# Fitting a helical minibinder to threonine-phosphate decarboxylase

A tryptophan, with its broad indole ring, marked one end of the binding site on threonine-phosphate decarboxylase from Alicyclobacillaceae. Its helix also carried a tyrosine and acidic side chains, while an adjoining loop and a nearby helical patch completed the surface offered to a 75-residue minibinder.

Target sequence: MQEVMPHGGNIGRYQKEWGWRREDLIDFSANLNPLGPPESVLQAIKQSLSRIQDYPDPYGWEVLYALSDKWRLPTNRFLLGNGAAELIFLVMRLLRPKRIVTVSPAFREYEQAAKLEGAEIIRVPLLAESDFSVQSETLREALSDADLLVLANPNNPTGRCVEQTVLRQLLEHAARNSIWLMVDEAFLDFLPDDHARSVIADVDLYEKLIVIRSMTKFYAIPGIRIGYLAANEAIIAKLRELQIPWSVNTPAQAAAVAALADQTFADSTFQWLLTERPFLTEGMKRLGFHVVPSETNFLLLSKPGLQITELWPQLAAKGIFVRDCRSFAGLNETYFRIAIRSRQENNRLLQALSDVLG

Starting binder: MERVDLTEREKEILEELAAKLDEINRGIRQALLSLFRHVHRGGEVHNEVFPALFNAEMAVYKPHLAIRLLLARSR

Structure prediction before any mutation:
């Protein structure tokens, strides 16, 4: 049986198993911005090397002030993490929920982090016939016996955002019933209106609201390990007590400050996605795929009769690597996910798929 | 959870006030960032300046948050 990888982006394994040089393969399996890393971020990392003989700022104050300016909240509403992954595990350790509700399909780390703390997982399936939309009623029913709801907005692997009215209904329901709500906004940076769509501004309105952000995807710096969390002051104080000292290194803090200040890179990303998402979407539709509507930088694709176990090796033989979605609960061999990349890379994928599927 | 009835005019006034308080807070936050960078580069500052600006930020943030809560509970 062919092994299904739990995550995309395993470049070393693609090279080892398929013999490609890094420059000769295209990785559509990791949802990274093809425009990055920004030059400003690379320069900030290089300049920070003069300070690595000192321990990093244990709070990351310069990043906190930049986040405070960006989100218009006091600095003590934010916590930095050694990637968003650290923060997700830290939240589960703080809350030690007995029962959590997640949707399926979704990012697998929410369940893994919760299970390490002894939680029972309730998966609410999102329905393919609704293009995996989140429905307030079905989640509210599942929450009757739960301590925590975990949502990703946009959701991985679907690329769908929760509709604002539904999100508001869930916030109100959780607050009314004293249920924790963790919203993972790792892919929200790709929306030009992310400030209006984010619930970070609401962390003082809902005392059990925790919001996760990543700096990995939008800035294409997964190797630097930097993310942040927003929550009310009391939650931040408790999380800081649990966090390992100096968990966020000096180059990561420098990268974050530069990234948050680089509006030119953000604008270029919005222009690229405005063009490339429709282009790749229409190309995939012409090849007979159903394309789940996406508001972010990746597409979930399906086709009746598709066997990803047959398609994936044929693309890999061409140096093209997509995300086999069998590892996502609720998806099967007829689904795969692709990042949206450069026009040249997207055309390579479209041509390869045309050749393979005939 | 207590709901408050606000007229459309009352909502407009409160939204305008919230926007003004938010802009003041932004100015204080930008001052805090600039001051942090000044000290980080070896600059000197009187030791009361950071606490005073931080307290000012919080003092402006409190009424801003109170208005946002009132607006969130309005029909």
């Amino acid at each position: 049986m062919q092994e299904v990888m739990p995550h995309g982006g395993n470049i070393g394994r693609y090279q080892k198993e398929w013999g490609w040089r890094r420059e000769d393969l295209i990785d559509f399996s990791a949802n990274l911005n093809p425009l990055g890393p920004p030059e400003s971020v690379l320069q900030a990392i290089k300049q920070s090397l003069s300070r690595i003989q000192d321990y990093p700022d244990p709070y990351g104050w310069e990043v906190l002030y930049a986040l405070s300016d960006k989100w218009r909240l006091p600095t003590n509403r934010f916590l930095l993490g050694n990637g968003a992954a650290e923060l997700i595990f830290l939240v589960m350790r703080l809350l030690r929920p007995k029962r959590i509700v997640t949707v399926s399909p979704a990012f697998r780390e929410y369940e893994q982090a919760a299970k390490l703390e002894g939680a029972e997982i309730i998966r609410v399936p999102l329905l393919a016939e609704s293009d995996f939309s989140v429905q307030s009623e079905t989640l509210r029913e599942a929450l009757s016996d739960a301590d925590l709801l975990v949502l990703a907005n946009p959701n991985n692997p679907t690329g769908r955002c929760v509709e604002q009215t539904v999100l508001r209904q869930l916030l109100e329901h959780a607050a009314r019933n004293s249920i924790w709500l963790m919203v993972d906004e790792a892919f929200l940076d790709f929306l030009p209106d992310d400030h209006a769509r984010s619930v970070i501004a609401d962390v003082d309105l809902y005392e059990k609201l925790i919001v996760i952000r990543s700096m990995t995807k939008f800035y294409a710096i997964p190797g630097i390990r930097i993310g942040y969390l927003a929550a009310n002051e009391a939650i931040i104080a408790k999380l800081r007590e649990l966090q390992i000292p100096w968990s966020v290194n000096t180059p990561a803090q420098a990268a974050a400050v530069a990234a948050l200040a680089d509006q030119t890179f953000a604008d270029s990303t919005f222009q690229w996605l405005l063009t490339e998402r429709p282009f790749l979407t229409e190309g995939m539709k012409r090849l007979g795929f159903h394309v789940v509507p996406s508001e972010t930088n990746f597409l979930l694709l399906s086709k009746p009769g598709l066997q990803i176990t047959e398609l994936w090796p044929q693309l890999a033989a061409k140096g093209i690597f997509v995300r086999d979605c069998r590892s996502f609960a609720g998806l099967n061999e007829t689904y795969f996910r692709i990042a949206i990349r450069s026009r040249q890379e997207n055309n390579r994928l479209l041509q390869a798929l045309s050749d393979v599927l005939g | 959870m207590e709901r408050v009835d606000l007229t459309e005019r009352e909502k407009e006034i409160l939204e305008e006030l919230a926007a003004k308080l938010d802009e003041i807070n932004r100015g204080i936050r930008q001052a805090l960032l600039s001051l942090f960078r000044h000290v980080h580069r070896g600059g000197e500052v009187h030791n009361e300046v950071f606490p005073a600006l931080f307290n000012a930020e919080m003092a402006v943030y409190k009424p801003h948050l109170a208005i946002r809560l009132l607006l969130a509970r309005s029909r």

All structures and binding effects described here were computed, and would need confirmation by experiment. Each round was compared with the parent sequence, the best design up to that point.

## 1. R68V

Arg68, on the binder's second helix, hydrogen-bonded to the target's Ala201 backbone, formed a salt bridge with Asp202 and lay against Leu205. R68V underperformed in silico, and the variant could not be placed reliably on the target. In this parent, those contacts probably mattered, and a short, nonpolar valine could not reproduce them.

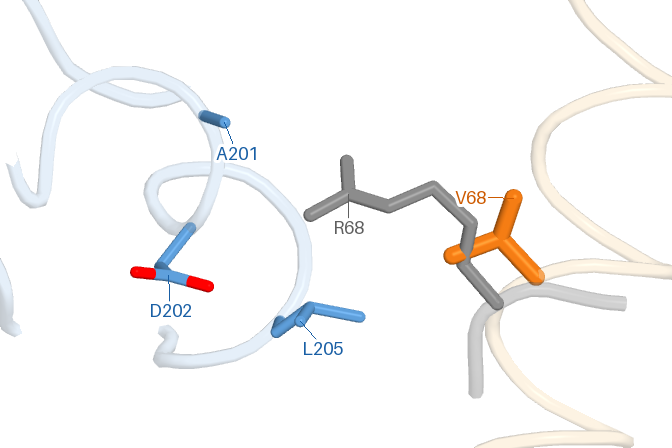
R68V is shown beside target Ala201, Asp202 and Leu205, with the old side chain gray, the new one orange and target residues blue. In every panel, a dashed line is a polar contact in that particular model; the text goes by what most predictions agree on, which may be fewer bonds.

## 2. L65K

L65K replaced a second-helix leucine that rested against target Asp204. The variant was expected to be a weaker binder, and its position was uncertain. Although lysine can pair with aspartate, this spot apparently suited nonpolar packing better.

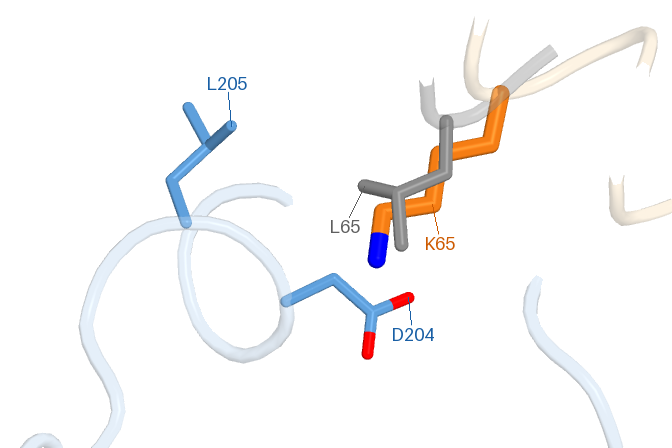
L65K is shown with target Asp204 and Leu205.

## 3. R37Q

On the binder's first helix, Arg37 leaned on target Glu62 and formed a salt bridge with it. R37Q left the score essentially unchanged and was not kept. Glutamine hydrogen-bonded to Glu62, while binder His40 gained contact with target Arg51 and binder Arg26 lost its bridge to target Asp69. A neutral donor seemed sufficient here.

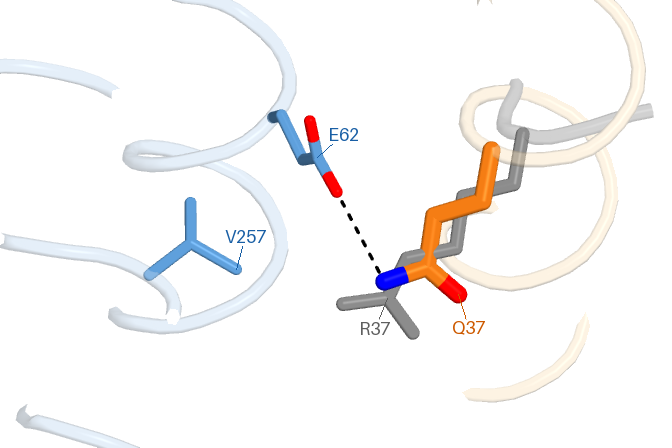
R37Q is shown with target Glu62 and Val257.

## 4. R68L

R68L exchanged the arginine contacting target Ala201, Asp202 and Leu205 for a hydrophobic residue longer than valine. The result was a predicted loss, with no dependable binding arrangement. Extra hydrocarbon apparently could not replace arginine's contacts in this parent.

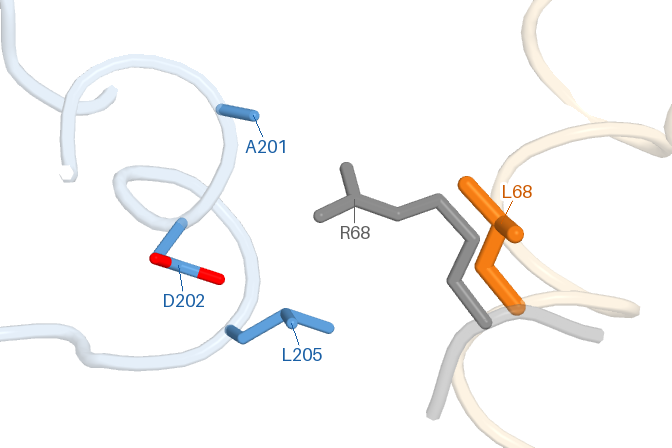
R68L is shown with target Ala201, Asp202 and Leu205.

## 5. L32V and E57D

Two binder side chains were shortened together. L32V altered a first-helix contact with target Tyr65, and E57D a second-helix glutamate that grazed target Ser68, Leu73, Pro74 and Thr75. The pair brought a large predicted gain and entered the parent sequence.

Val32 still met Tyr65, and Asp57 brushed only Pro74. Binder Leu33 gained packing against target Ala66 and Asp69, and binder Arg29 against Asp69, while some contacts with target Arg72 and Tyr65 disappeared. Smaller side chains may have let the helices settle differently, but neither mutation could be credited alone.

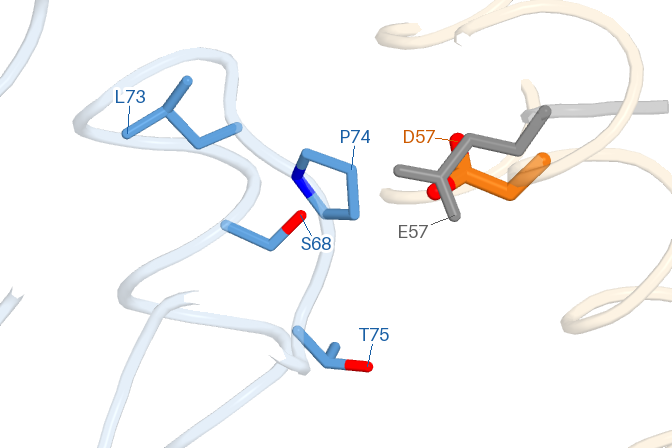
E57D is shown with target Ser68, Leu73, Pro74 and Thr75.

## 6. F36L

F36L removed the first-helix ring that lay against target Trp61 and Glu62. The variant was far inferior by the score. Leucine reached Glu62 but not Trp61; elsewhere, binder Leu33 left target Asp69 and binder Asp22 regained packing with target Arg72. Losing the contact between aromatic rings was the likely cost.

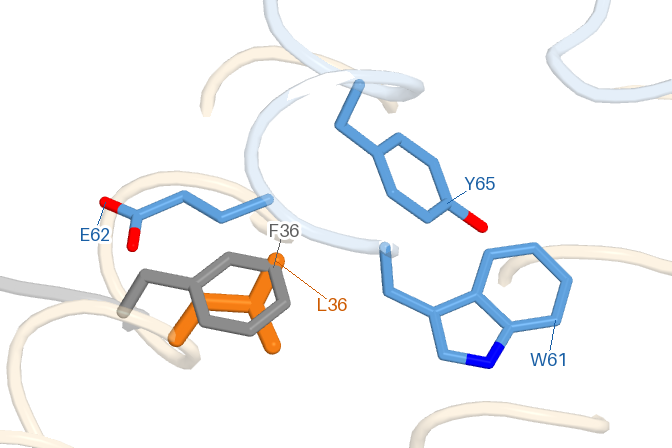
F36L is shown with target Trp61, Glu62 and Tyr65.

## 7. F36W

F36W enlarged the same ring beside target Trp61 and Glu62. A large predicted loss followed. Like leucine, tryptophan retained only the Glu62 contact, suggesting that meeting Trp61 required phenylalanine's size and shape, beyond simply being aromatic.

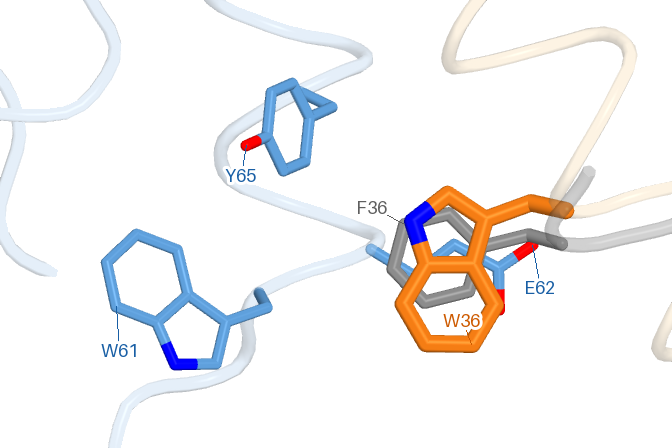
F36W is shown with target Trp61, Glu62 and Tyr65.

## 8. V32A and H40N

On the first helix, V32A trimmed the residue touching target Tyr65, and H40N replaced a histidine that packed and hydrogen-bonded with target Glu62. The pair performed on a par with the parent in silico and was set aside. Alanine still touched Tyr65, and asparagine kept the hydrogen bond. New packing by other binder residues against target Tyr65 and Asn76 may have offset the lost bulk.

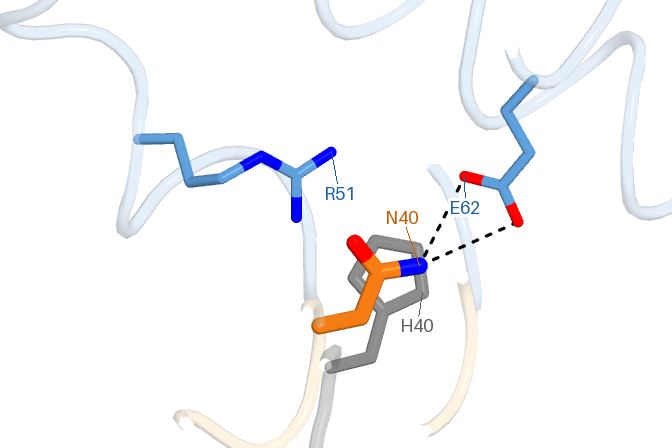
H40N is shown with target Arg51 and Glu62.

## 9. D22W

Binder Asp22, on the first helix, formed a salt bridge with Arg72 in the target's loop. With D22W, the design was expected to be a much weaker binder. No reliable complex emerged, so the lost charge pair and the added bulk both remained plausible causes.

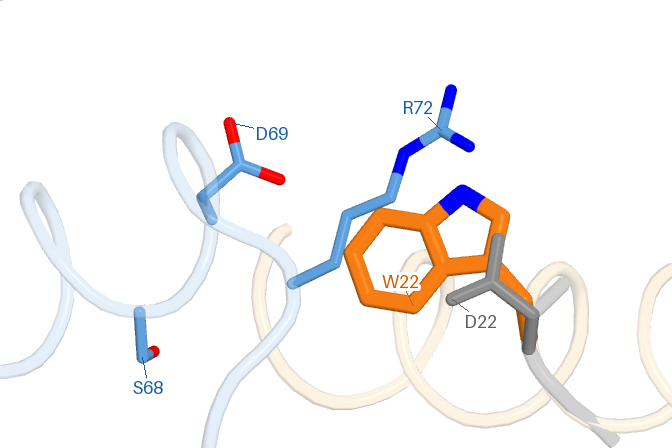
D22W is shown with target Ser68, Asp69 and Arg72.

## 10. A72F

Binder Ala72, late in the second helix, had no consistent contact with the target. A72F outperformed the parent sequence in silico and was carried forward. The ring lay against target Leu205 and Tyr206, and binder Arg29 gained contact with target Tyr65. Phenylalanine probably covered a hydrophobic patch beyond alanine's reach.

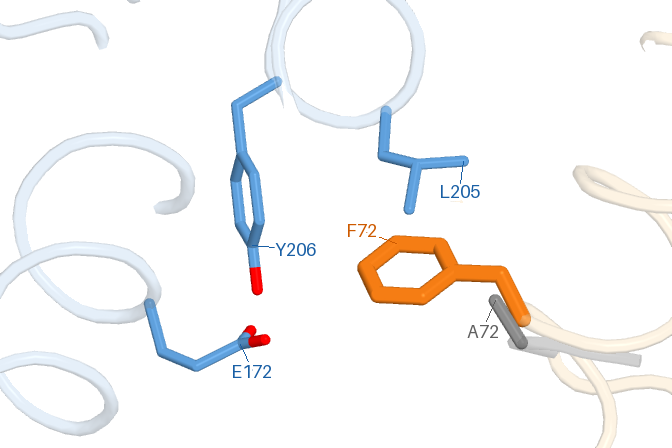
A72F is shown with target Glu172, Leu205 and Tyr206.

## 11. Q30H and M58K

Q30H changed a first-helix hydrogen-bond partner of target Asp69, while M58K replaced a second-helix methionine resting on target Pro74 and Asn76. Together they were inferior by the score. His30 preserved the hydrogen bond, but Lys58 found no lasting partner, and a new bridge from binder Arg75 to target Glu172 did not compensate. Lost loop packing was a plausible cause, though the mutations were not tested separately.

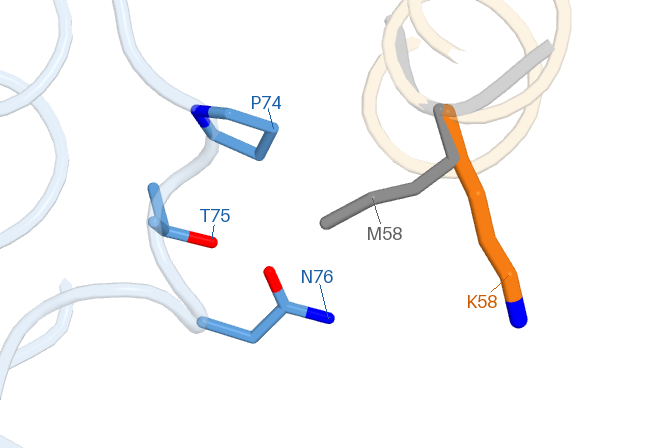
M58K is shown with target Pro74, Thr75 and Asn76.

## 12. R26K

Arg26, on the binder's first helix, lay against target Arg72 despite their like charges. R26K produced no clear predicted change, so arginine stayed. Lysine bridged to target Asp69, and binder Glu23 paired with Arg72. The like-charge contact persisted, however, which may have limited any benefit.

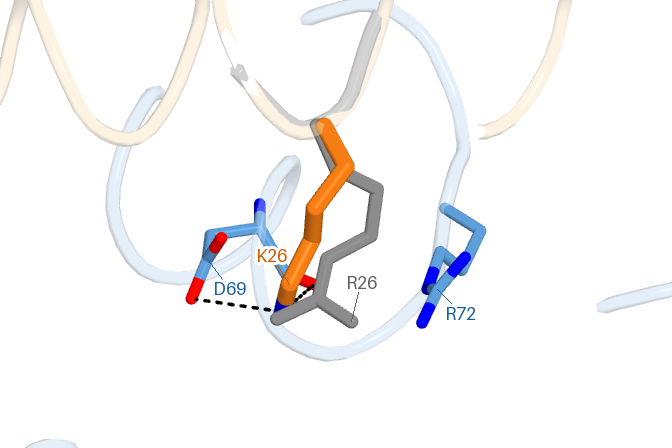
R26K is shown with target Asp69 and Arg72.

## 13. R68L

R68L was now made in a parent carrying L32V, E57D and A72F, where Arg68 held only its hydrogen bond to the target's Ala201 backbone. The variant scored about level with this parent and was not adopted. Leucine merely skimmed target Leu205. The contrast with round 4 suggested that arginine mattered less here, perhaps because binder Phe72 now secured this end of the interface.

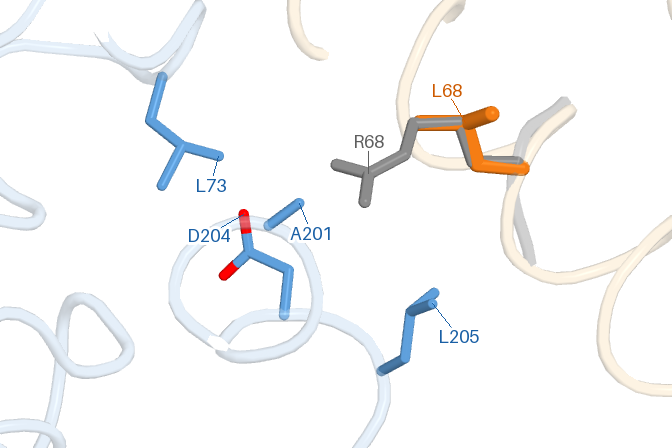
R68L is shown with target Leu73, Ala201, Asp204 and Leu205.

## 14. F54Y

F54Y added a hydroxyl to a second-helix ring that touched target Trp61. The variant was superior by the score and became the parent sequence. Tyrosine kept the same packing with no new hydrogen bond evident, so the contacts did not explain the predicted gain.

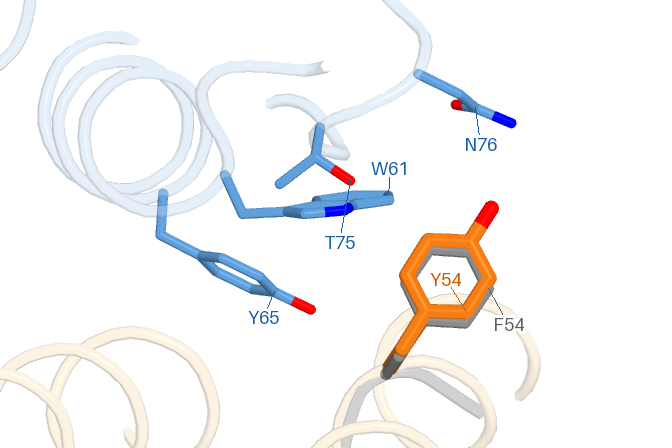
F54Y is shown with target Trp61, Tyr65, Thr75 and Asn76.

## 15. F36R

F36R put a positive charge in place of the ring contacting target Trp61 and Glu62. It underperformed severely in silico and gave no trustworthy placement. Arginine can partner both indoles and carboxylates, but the position again appeared to require phenylalanine's fit.

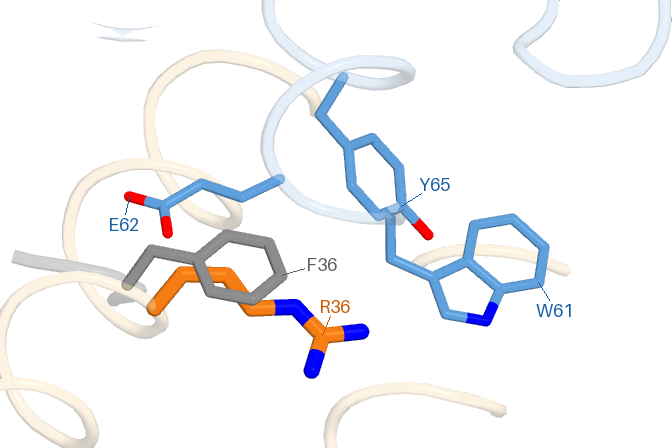
F36R is shown with target Trp61, Glu62 and Tyr65.

## 16. Y54K

Y54K swapped the tyrosine lying against target Trp61 for a flexible, charged chain. This was a predicted loss, and tyrosine stayed. Lysine still touched Trp61, but binder Arg29 lost contact with target Tyr65. A slender chain probably covered the indole less well than a ring.

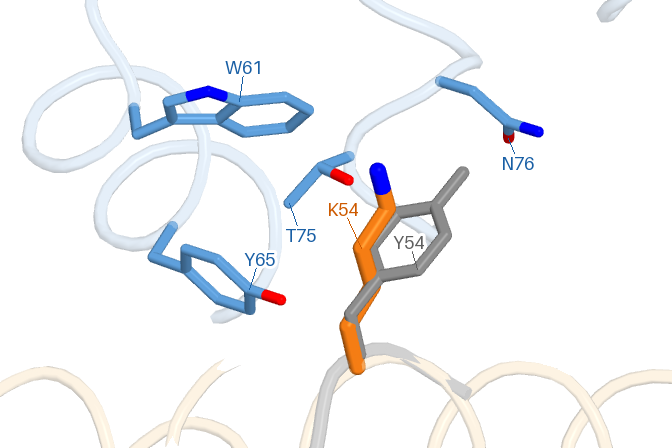
Y54K is shown with target Trp61, Tyr65, Thr75 and Asn76.

## What the target asked of a binder

The best design came from round 14 and combined L32V, F54Y, E57D and A72F. It was expected to be a far stronger binder than the start, and its interface was modelled with confidence.

Final binder: MERVDLTEREKEILEELAAKLDEINRGIRQAVLSLFRHVHRGGEVHNEVFPALYNADMAVYKPHLAIRLLLFRSR

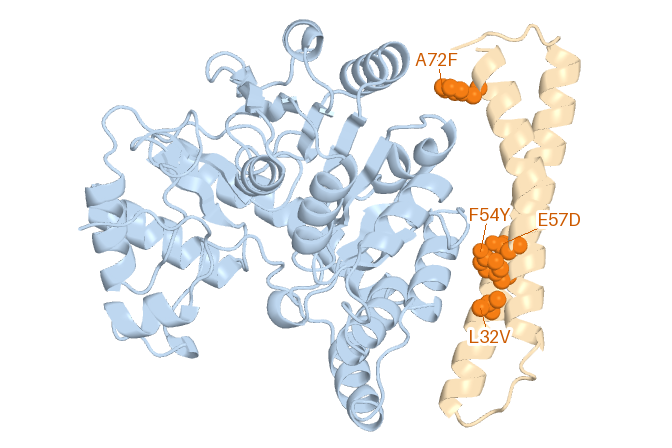
The final complex is shown with the target pale blue, the binder pale orange and side chains differing from the start as orange spheres.

The predictions favored aromatic rings at both ends of the site: binder Phe36 and Tyr54 against target Trp61, and binder Phe72 against target Leu205 and Tyr206. Between them, they favored nonpolar packing from binder Leu65 and probably Met58, the shorter Val32 and Asp57 taken as a pair, and an acidic Asp22 opposite target Arg72. Binder Arg29, Leu33, Tyr61 and Leu69 also lined the interface but were never varied.

Conservative polar changes were tolerated at binder positions 26 and 37, while the need for Arg68 depended on the surrounding sequence. The predictions argued against lysine at binder positions 54 and 65, and possibly 58, and most strongly against tryptophan at 22 or any tested replacement for Phe36.